# Fitting a minibinder to a Spiroplasma HPr protein

The surface covered by this minibinder was a patch of hydrophobic helical side chains, edged by loops and positive charges. It belonged to an HPr family phosphocarrier protein from Spiroplasma.

Target sequence: MNCIIYAVQIDDEKKIGLHARPIAKIAVAISKYKNIEVEVIKLPDNADITKPVKLTGNETKVKAKSVLNFLGLQAKNFSKIAFIITKMDEKEEDKKLEEVKTEIISLLKEEKLIK

Starting binder, 63 residues: MRTVDLATVSEAEFEAMSDREVRRLMRYVIRRARRRGLPPASKIFVRYTPGDDENTVTFYYAN

The predicted pose of the binder on its target:
Amino acid sequence: MNCIIYAVQIDDEKKIGLHARPIAKIAVAISKYKNIEVEVIKLPDNADITKPVKLTGNETKVKAKSVLNFLGLQAKNFSKIAFIITKMDEKEEDKKLEEVKTEIISLLKEEKLIK
Amino acid sequence: MRTVDLATVSEAEFEAMSDREVRRLMRYVIRRARRRGLPPASKIFVRYTPGDDENTVTFYYAN
Repeated sequence: MNCIIYAVQIDDEKKIGLHARPIAKIAVAISKYKNIEVEVIKLPDNADITKPVKLTGNETKVKAKSVLNFLGLQAKNFSKIAFIITKMDEKEEDKKLEEVKTEIISLLKEEKLIK
Repeated sequence: MRTVDLATVSEAEFEAMSDREVRRLMRYVIRRARRRGLPPASKIFVRYTPGDDENTVTFYYAN
């Protein structure tokens, strides 16, 4: 498995959305994994995130390690976003993909951006 | 690949930052890049460095 996708709807307790502090914490967390790349896409408001995300290949992706680009997505409260987590080295273990996903979920919960 | 370190803070300092403080840090990092003639700001990334006494977070430019 070379890649996994984690889609989520932002449900910010403070009703602000995905702002600077949580974005920066995500960027720091993923920077700890040197053979994994994380990209972020803002999904259409009508996307069904309960089903596998279908990418057309034309989507604009931003690197999650770039706080400024990630902020530039302007993910507001109730925006739907997808994290695309990719192994950059085929020798890297597949379990690393799930570890990164789990850490992103933990950070979103800690920052009260999902339940 | 050319990389230039723009700012480094401890992990402890970073974890204590409010949203406003993070935005201020980002403005500082952008200003530092501009002083060095390093456009565009879209090429600024973050690196985590573990250490014996403290862990650090570094914002850097990479082209």

Every structure and outcome here came from computer prediction, with nothing measured at the bench.

The binder's first two helices lay against target H19, A20, R21, A24, K25, V28, V67 and L68. Its second strand ran beside target K65 and S66 and reached S31 and K32. Each trial mutated the baseline, meaning the best binder so far.

## Trial 1

E11M, E15R, A41L and I44V together were predicted to weaken binding. In the first helix, M11 gained contact with target V28, but R15 lost the salt bridge to target K25 and the backbone hydrogen bond to target R21. Loop residue L41 still only grazed target L68, and strand residue V44 kept its backbone bond to target S66. Placing arginine beside positive charges may have contributed.

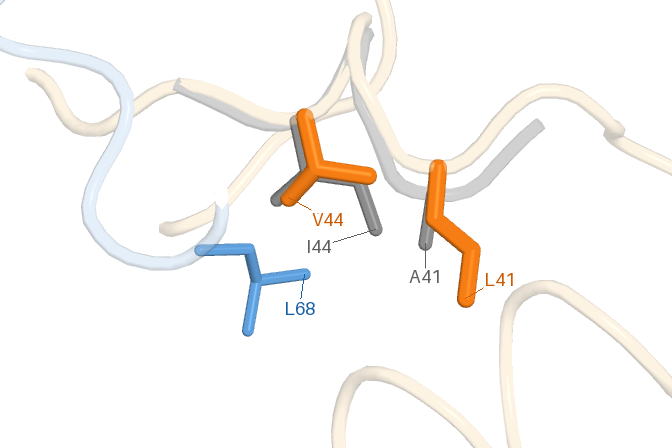
I44V and A41L near target L68, with old side chains gray, new ones orange and target residues blue. Each close-up shows one of several predicted models, with close polar atoms joined by dashes; the text goes by what most predictions agree on, which may be fewer bonds.

## Trial 2

E15S, S18W, D19H and S42L were predicted to weaken binding greatly, leaving no reliable pose. In the baseline, D19 in the second helix hydrogen-bonded to target H19 and the backbone of target A20 and R21. Aspartate suits the exposed backbone amides at a helix's start, and histidine may have fitted poorly, though the other mutations could also have been responsible.

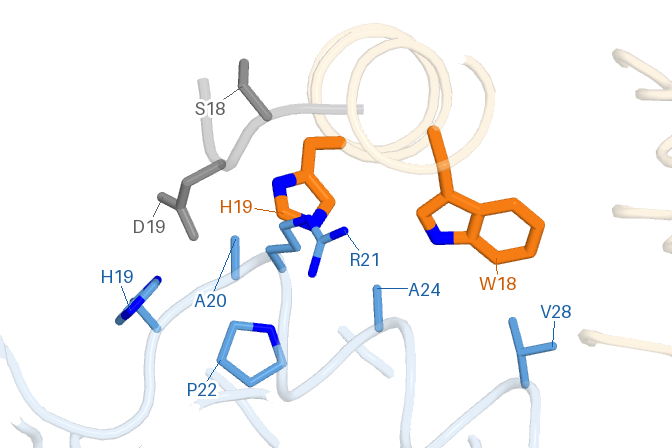
D19H and S18W laid onto the baseline pose, near target H19, A20 and R21.

## Trial 3

With F45I and R47H, both in the second strand, predicted binding fell sharply. F45 had rested against target K63, K65 and S66, whereas isoleucine no longer reached K63. Position 47 brushed target S31 before and after. The broad aromatic ring probably covered the lysines' hydrocarbon stems better.

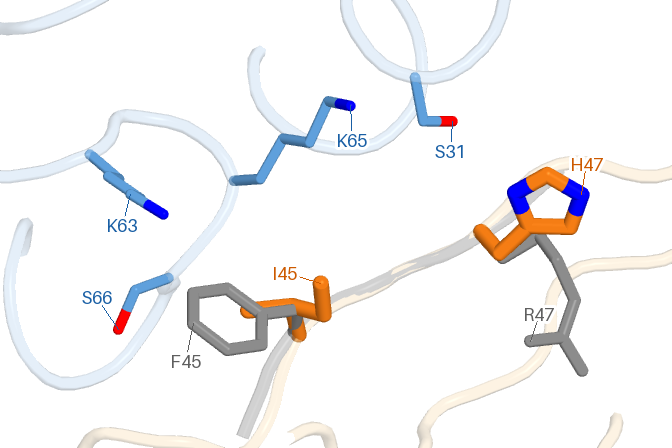
F45I and R47H with target S31, K63, K65 and S66.

## Trial 4

The pair S42L and Y48Q was predicted to weaken binding. Loop residue L42 gained packing and a backbone hydrogen bond with target N69, while Q48 kept tyrosine's contacts with target V28, S31 and K32. These contacts did not explain the decline.

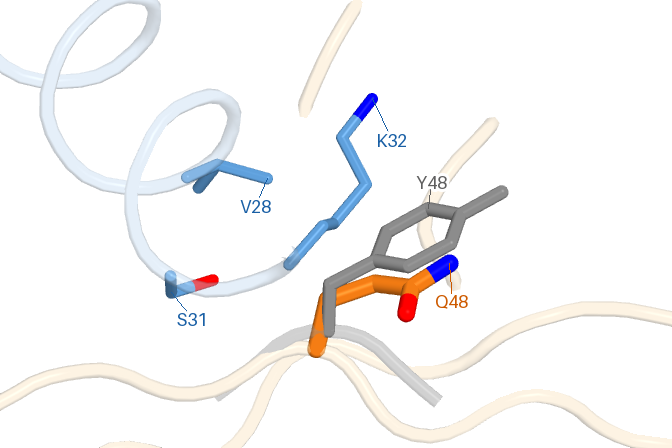
Y48Q beside target V28, S31 and K32.

## Trial 5

I44V, F45W, V46I and Y48F, all in the second strand, greatly weakened predicted binding, and the binder could not be placed confidently. V46 had nestled against target A27 and V28 while pairing its backbone with target K65. Larger side chains at 45 and 46 may have crowded that pairing.

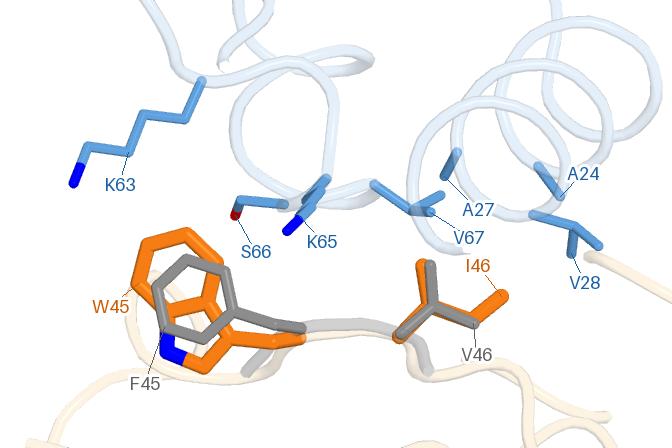
V46I and F45W among target A27, V28, K63, K65 and S66.

## Trial 6

F45E with V57R was predicted to weaken binding severely, and no dependable pose emerged. Both introduced charge where hydrophobic residues had packed: F45 along target K63, K65 and S66, and third-strand V57 against target V28. Any attraction between glutamate and those lysines was apparently insufficient.

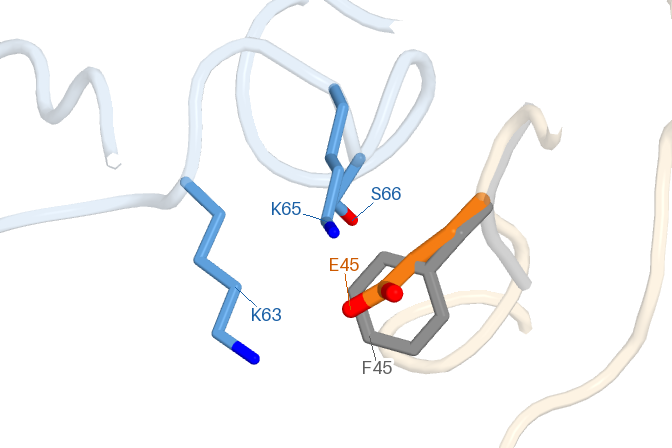
F45E beside target K63, K65 and S66.

## Trial 7

E15W, D19Q, V46N and F59V brought a large predicted loss of binding, with the pose uncertain. Glutamine lengthened and neutralized the side chain that had bonded to target H19, A20 and R21, while asparagine put a polar group where valine had met target A27 and V28. Either might have been costly.

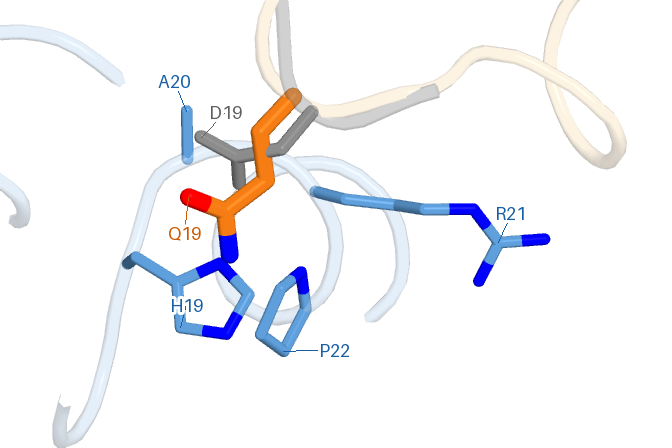
D19Q laid onto the baseline pose, near target H19, A20, R21 and P22.

## Trial 8

Combining E15Q, A41K, Y48F and V57M was predicted to weaken binding greatly. No trustworthy pose showed the new contacts. Binder Y48 and V57 had both touched target V28, so removing one's hydroxyl and lengthening the other may have disturbed that patch. Lysine at 41 also added charge where alanine had skimmed target L68.

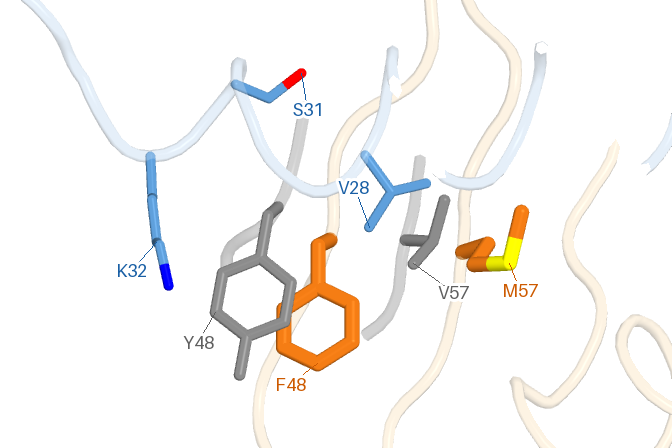
Y48F and V57M around target V28, S31 and K32.

## Trial 9

R24E, Y28F, R31E and S42P were predicted to weaken binding. The three second-helix positions had no lasting target contact before or after, and P42 gained a backbone hydrogen bond to target N69. The contacts offered no explanation, though altered charge or loop stiffness might have mattered.

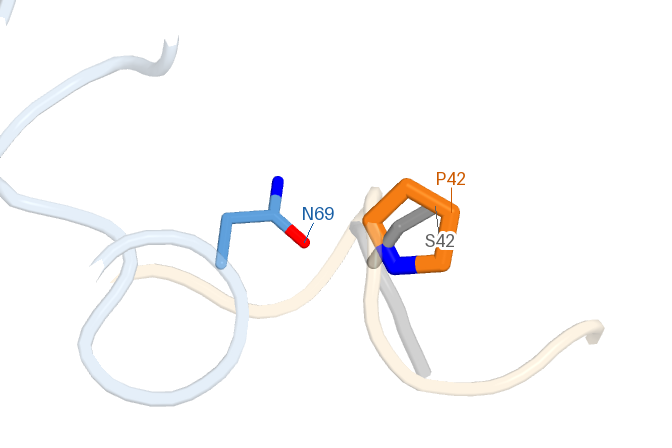
S42P beside target N69.

## Trial 10

Predicted binding dropped steeply with D19N, S42L, V46I and F59V, and the binder's placement became unreliable. Asparagine kept aspartate's shape but lacked the charge that had faced the backbone of target A20 and R21. Its effect could not be separated from the others, including added bulk at 46 and a lost ring near target V67.

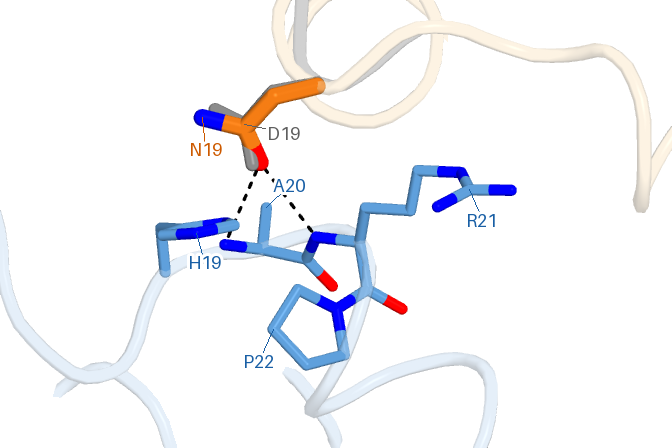
D19N with target H19, A20, R21 and P22.

## Trial 11

E15Q, M26Q, A41Q and Y48F were predicted to make binding much weaker, with no convincing pose. M26, in the second helix, had leaned on target V67 and L68, and A41 had grazed the same leucine. Polar glutamines plausibly suited this greasy patch poorly.

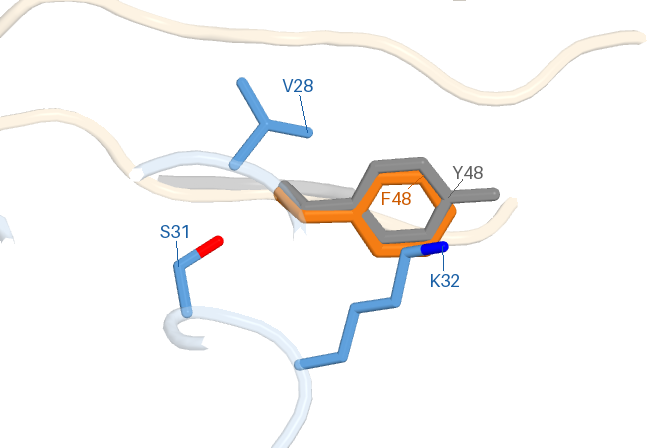
Y48F beside target V28, S31 and K32.

## Trial 12

M26L and A41L were predicted to strengthen binding. L26 preserved methionine's contacts with target V67 and L68, while L41 turned a glancing touch on target L68 into packing. Fuller hydrophobic cover was a likely reason. A41L had not packed this way in trial 1, so its fit seemingly depended on context. Both mutations entered the baseline.

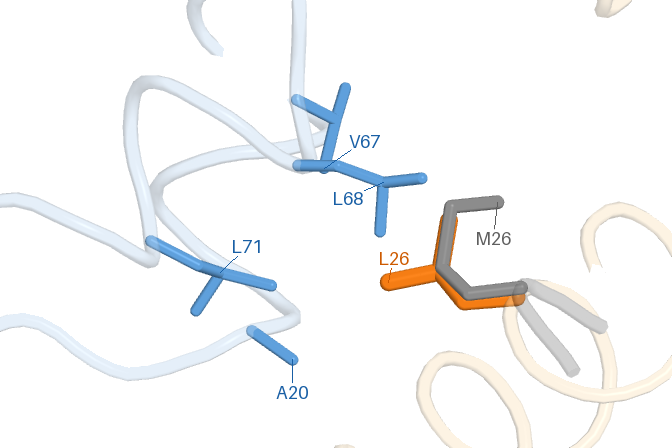
M26L among target A20, V67, L68 and L71.

## Trial 13

F14R, L26A, I44K and Y48K were predicted to weaken binding drastically, and the pose was unresolved. First-helix F14 had covered target A24, K25 and V28, and L26 had covered target V67 and L68. Trading hydrophobic bulk for alanine and positive charges probably clashed with a greasy surface ringed by lysines.

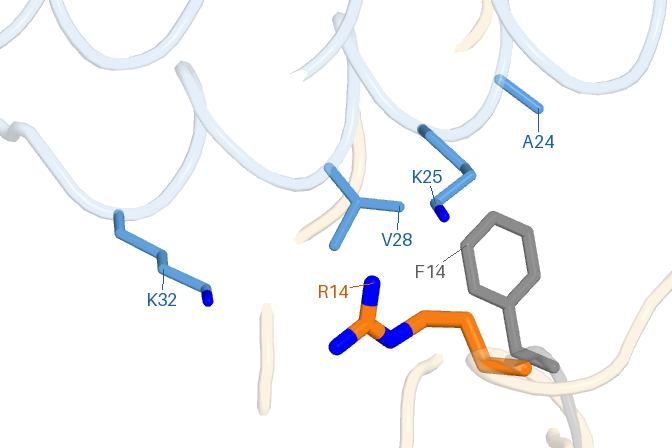
F14R laid onto the baseline pose, near target A24, K25, V28 and K32.

## Trial 14

Together, E15Q, E21D, Y28R and I30V strengthened predicted binding. Q15 gave up the salt bridge to target K25 but kept its backbone bond to target R21. In the second helix, V30 still met target L68, while binder positions 21 and 28 remained without steady contacts. The gain had no evident source, but the salt bridge appeared dispensable. All four mutations were carried forward.

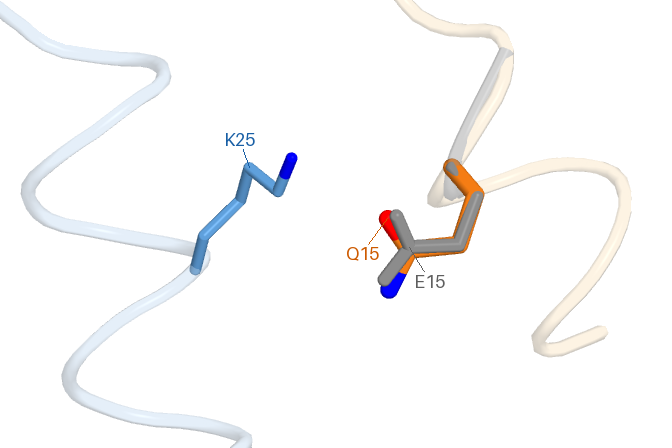
E15Q beside target K25.

## Trial 15

E11K, R23K, S42D and Y48M were predicted to weaken binding greatly. Position 11 lost its faint touch on target K32, and M48 lost packing on that lysine while retaining target V28 and S31. Binder K23 gained packing on target A20, and D42 stayed peripheral. Uncovering target K32 may have contributed, although trial 4 had declined with that contact intact.

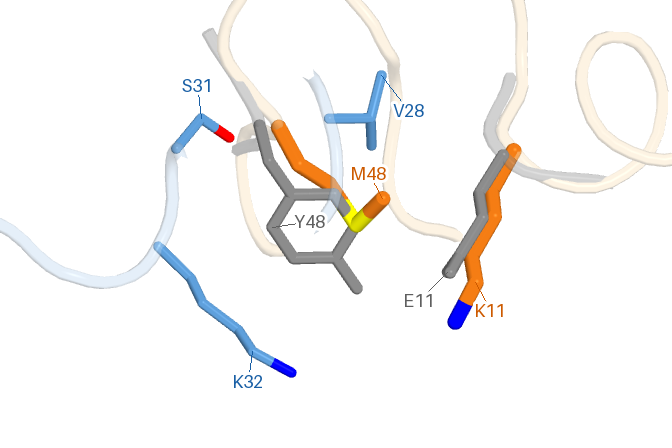
Y48M and E11K with target V28, S31 and K32.

## Trial 16

Q15L, R23E, P39G and K43L left predicted binding about the same. L15 lost the backbone bond to target R21, position 23 still skimmed target A20, and loop positions 39 and 43 made no steady contact. Elsewhere, binder D19 lost its packing on target A20 and its bonds to the target backbone, while binder S42 gained contacts with target S66 and N69, perhaps compensating. The baseline stood.

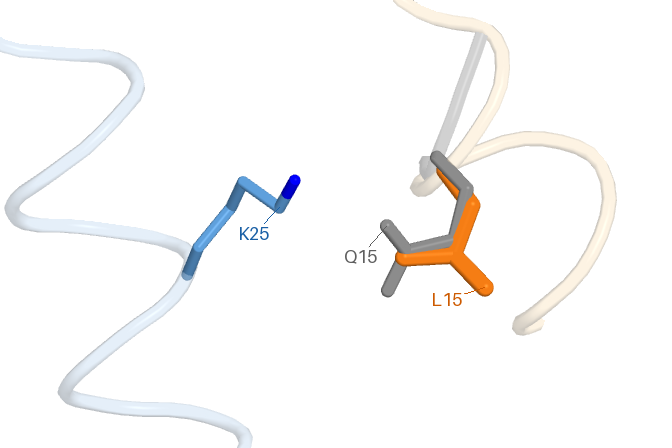
Q15L beside target K25.

## Trial 17

With G51S and F59Y, predicted binding was essentially unchanged. Loop position 51 stayed clear of the target, while third-strand Y59 packed against target V67, which phenylalanine had only brushed. The closer contact brought no apparent benefit, and neither mutation was kept.

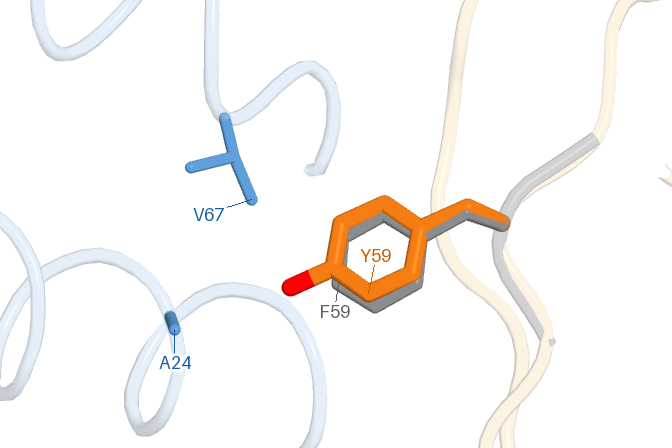
F59Y near target A24 and V67.

## Trial 18

R23E and K43L were predicted to leave binding much as it was. Their own contacts did not change. Elsewhere, binder E11 and D19 gained salt bridges to target K32 and K14, respectively, and binder S42 gained a backbone bond to target S66. Binder Q15 lost its bond to target R21, and D19 loosened its hold on target H19 and A20. These shifts may have cancelled out, and the baseline was retained.

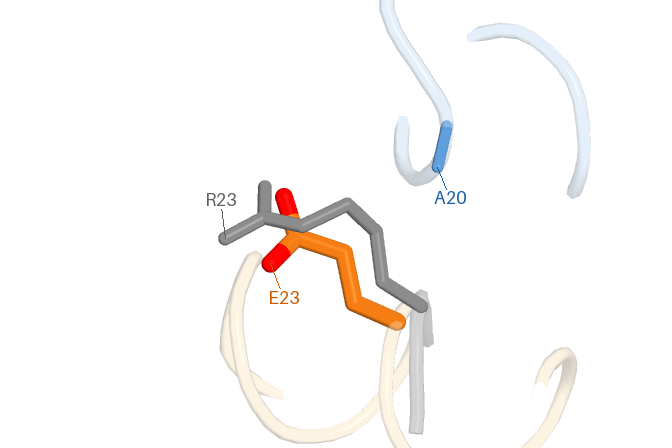
R23E beside target A20.

## The final design and what the target wanted

The best design came from trial 14 and carried E15Q, E21D, M26L, Y28R, I30V and A41L. It was predicted to bind far more strongly than the start, with a confidently modelled interface.

Final sequence: MRTVDLATVSEAEFQAMSDRDVRRLLRRVVRRARRRGLPPLSKIFVRYTPGDDENTVTFYYAN

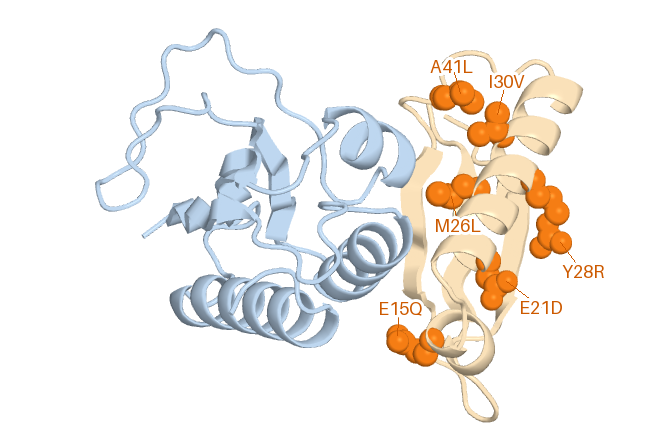
The final complex, with the target pale blue, the binder pale orange and side chains that differ from the start as orange spheres.

The predictions favored aliphatic cover over target V67 and L68, supplied by binder L26, V30 and L41. Around target V28 they favored hydrophobic binder residues F14, V46 and V57, with tyrosine at 48. Along the target's K65 and S66 loop, they favored phenylalanine at 45 and backbone hydrogen bonds from 44 and 46. Near target H19, A20 and R21, they favored aspartate at 19, with binder V22 packing alongside. Position 15 did not appear to need a negative charge.

The changes to avoid were polar or charged replacements at the hydrophobic positions, extra bulk in the second strand, and substitutions of binder D19 or Y48. Because mutations always came in groups, these preferences remained inferences about individual positions.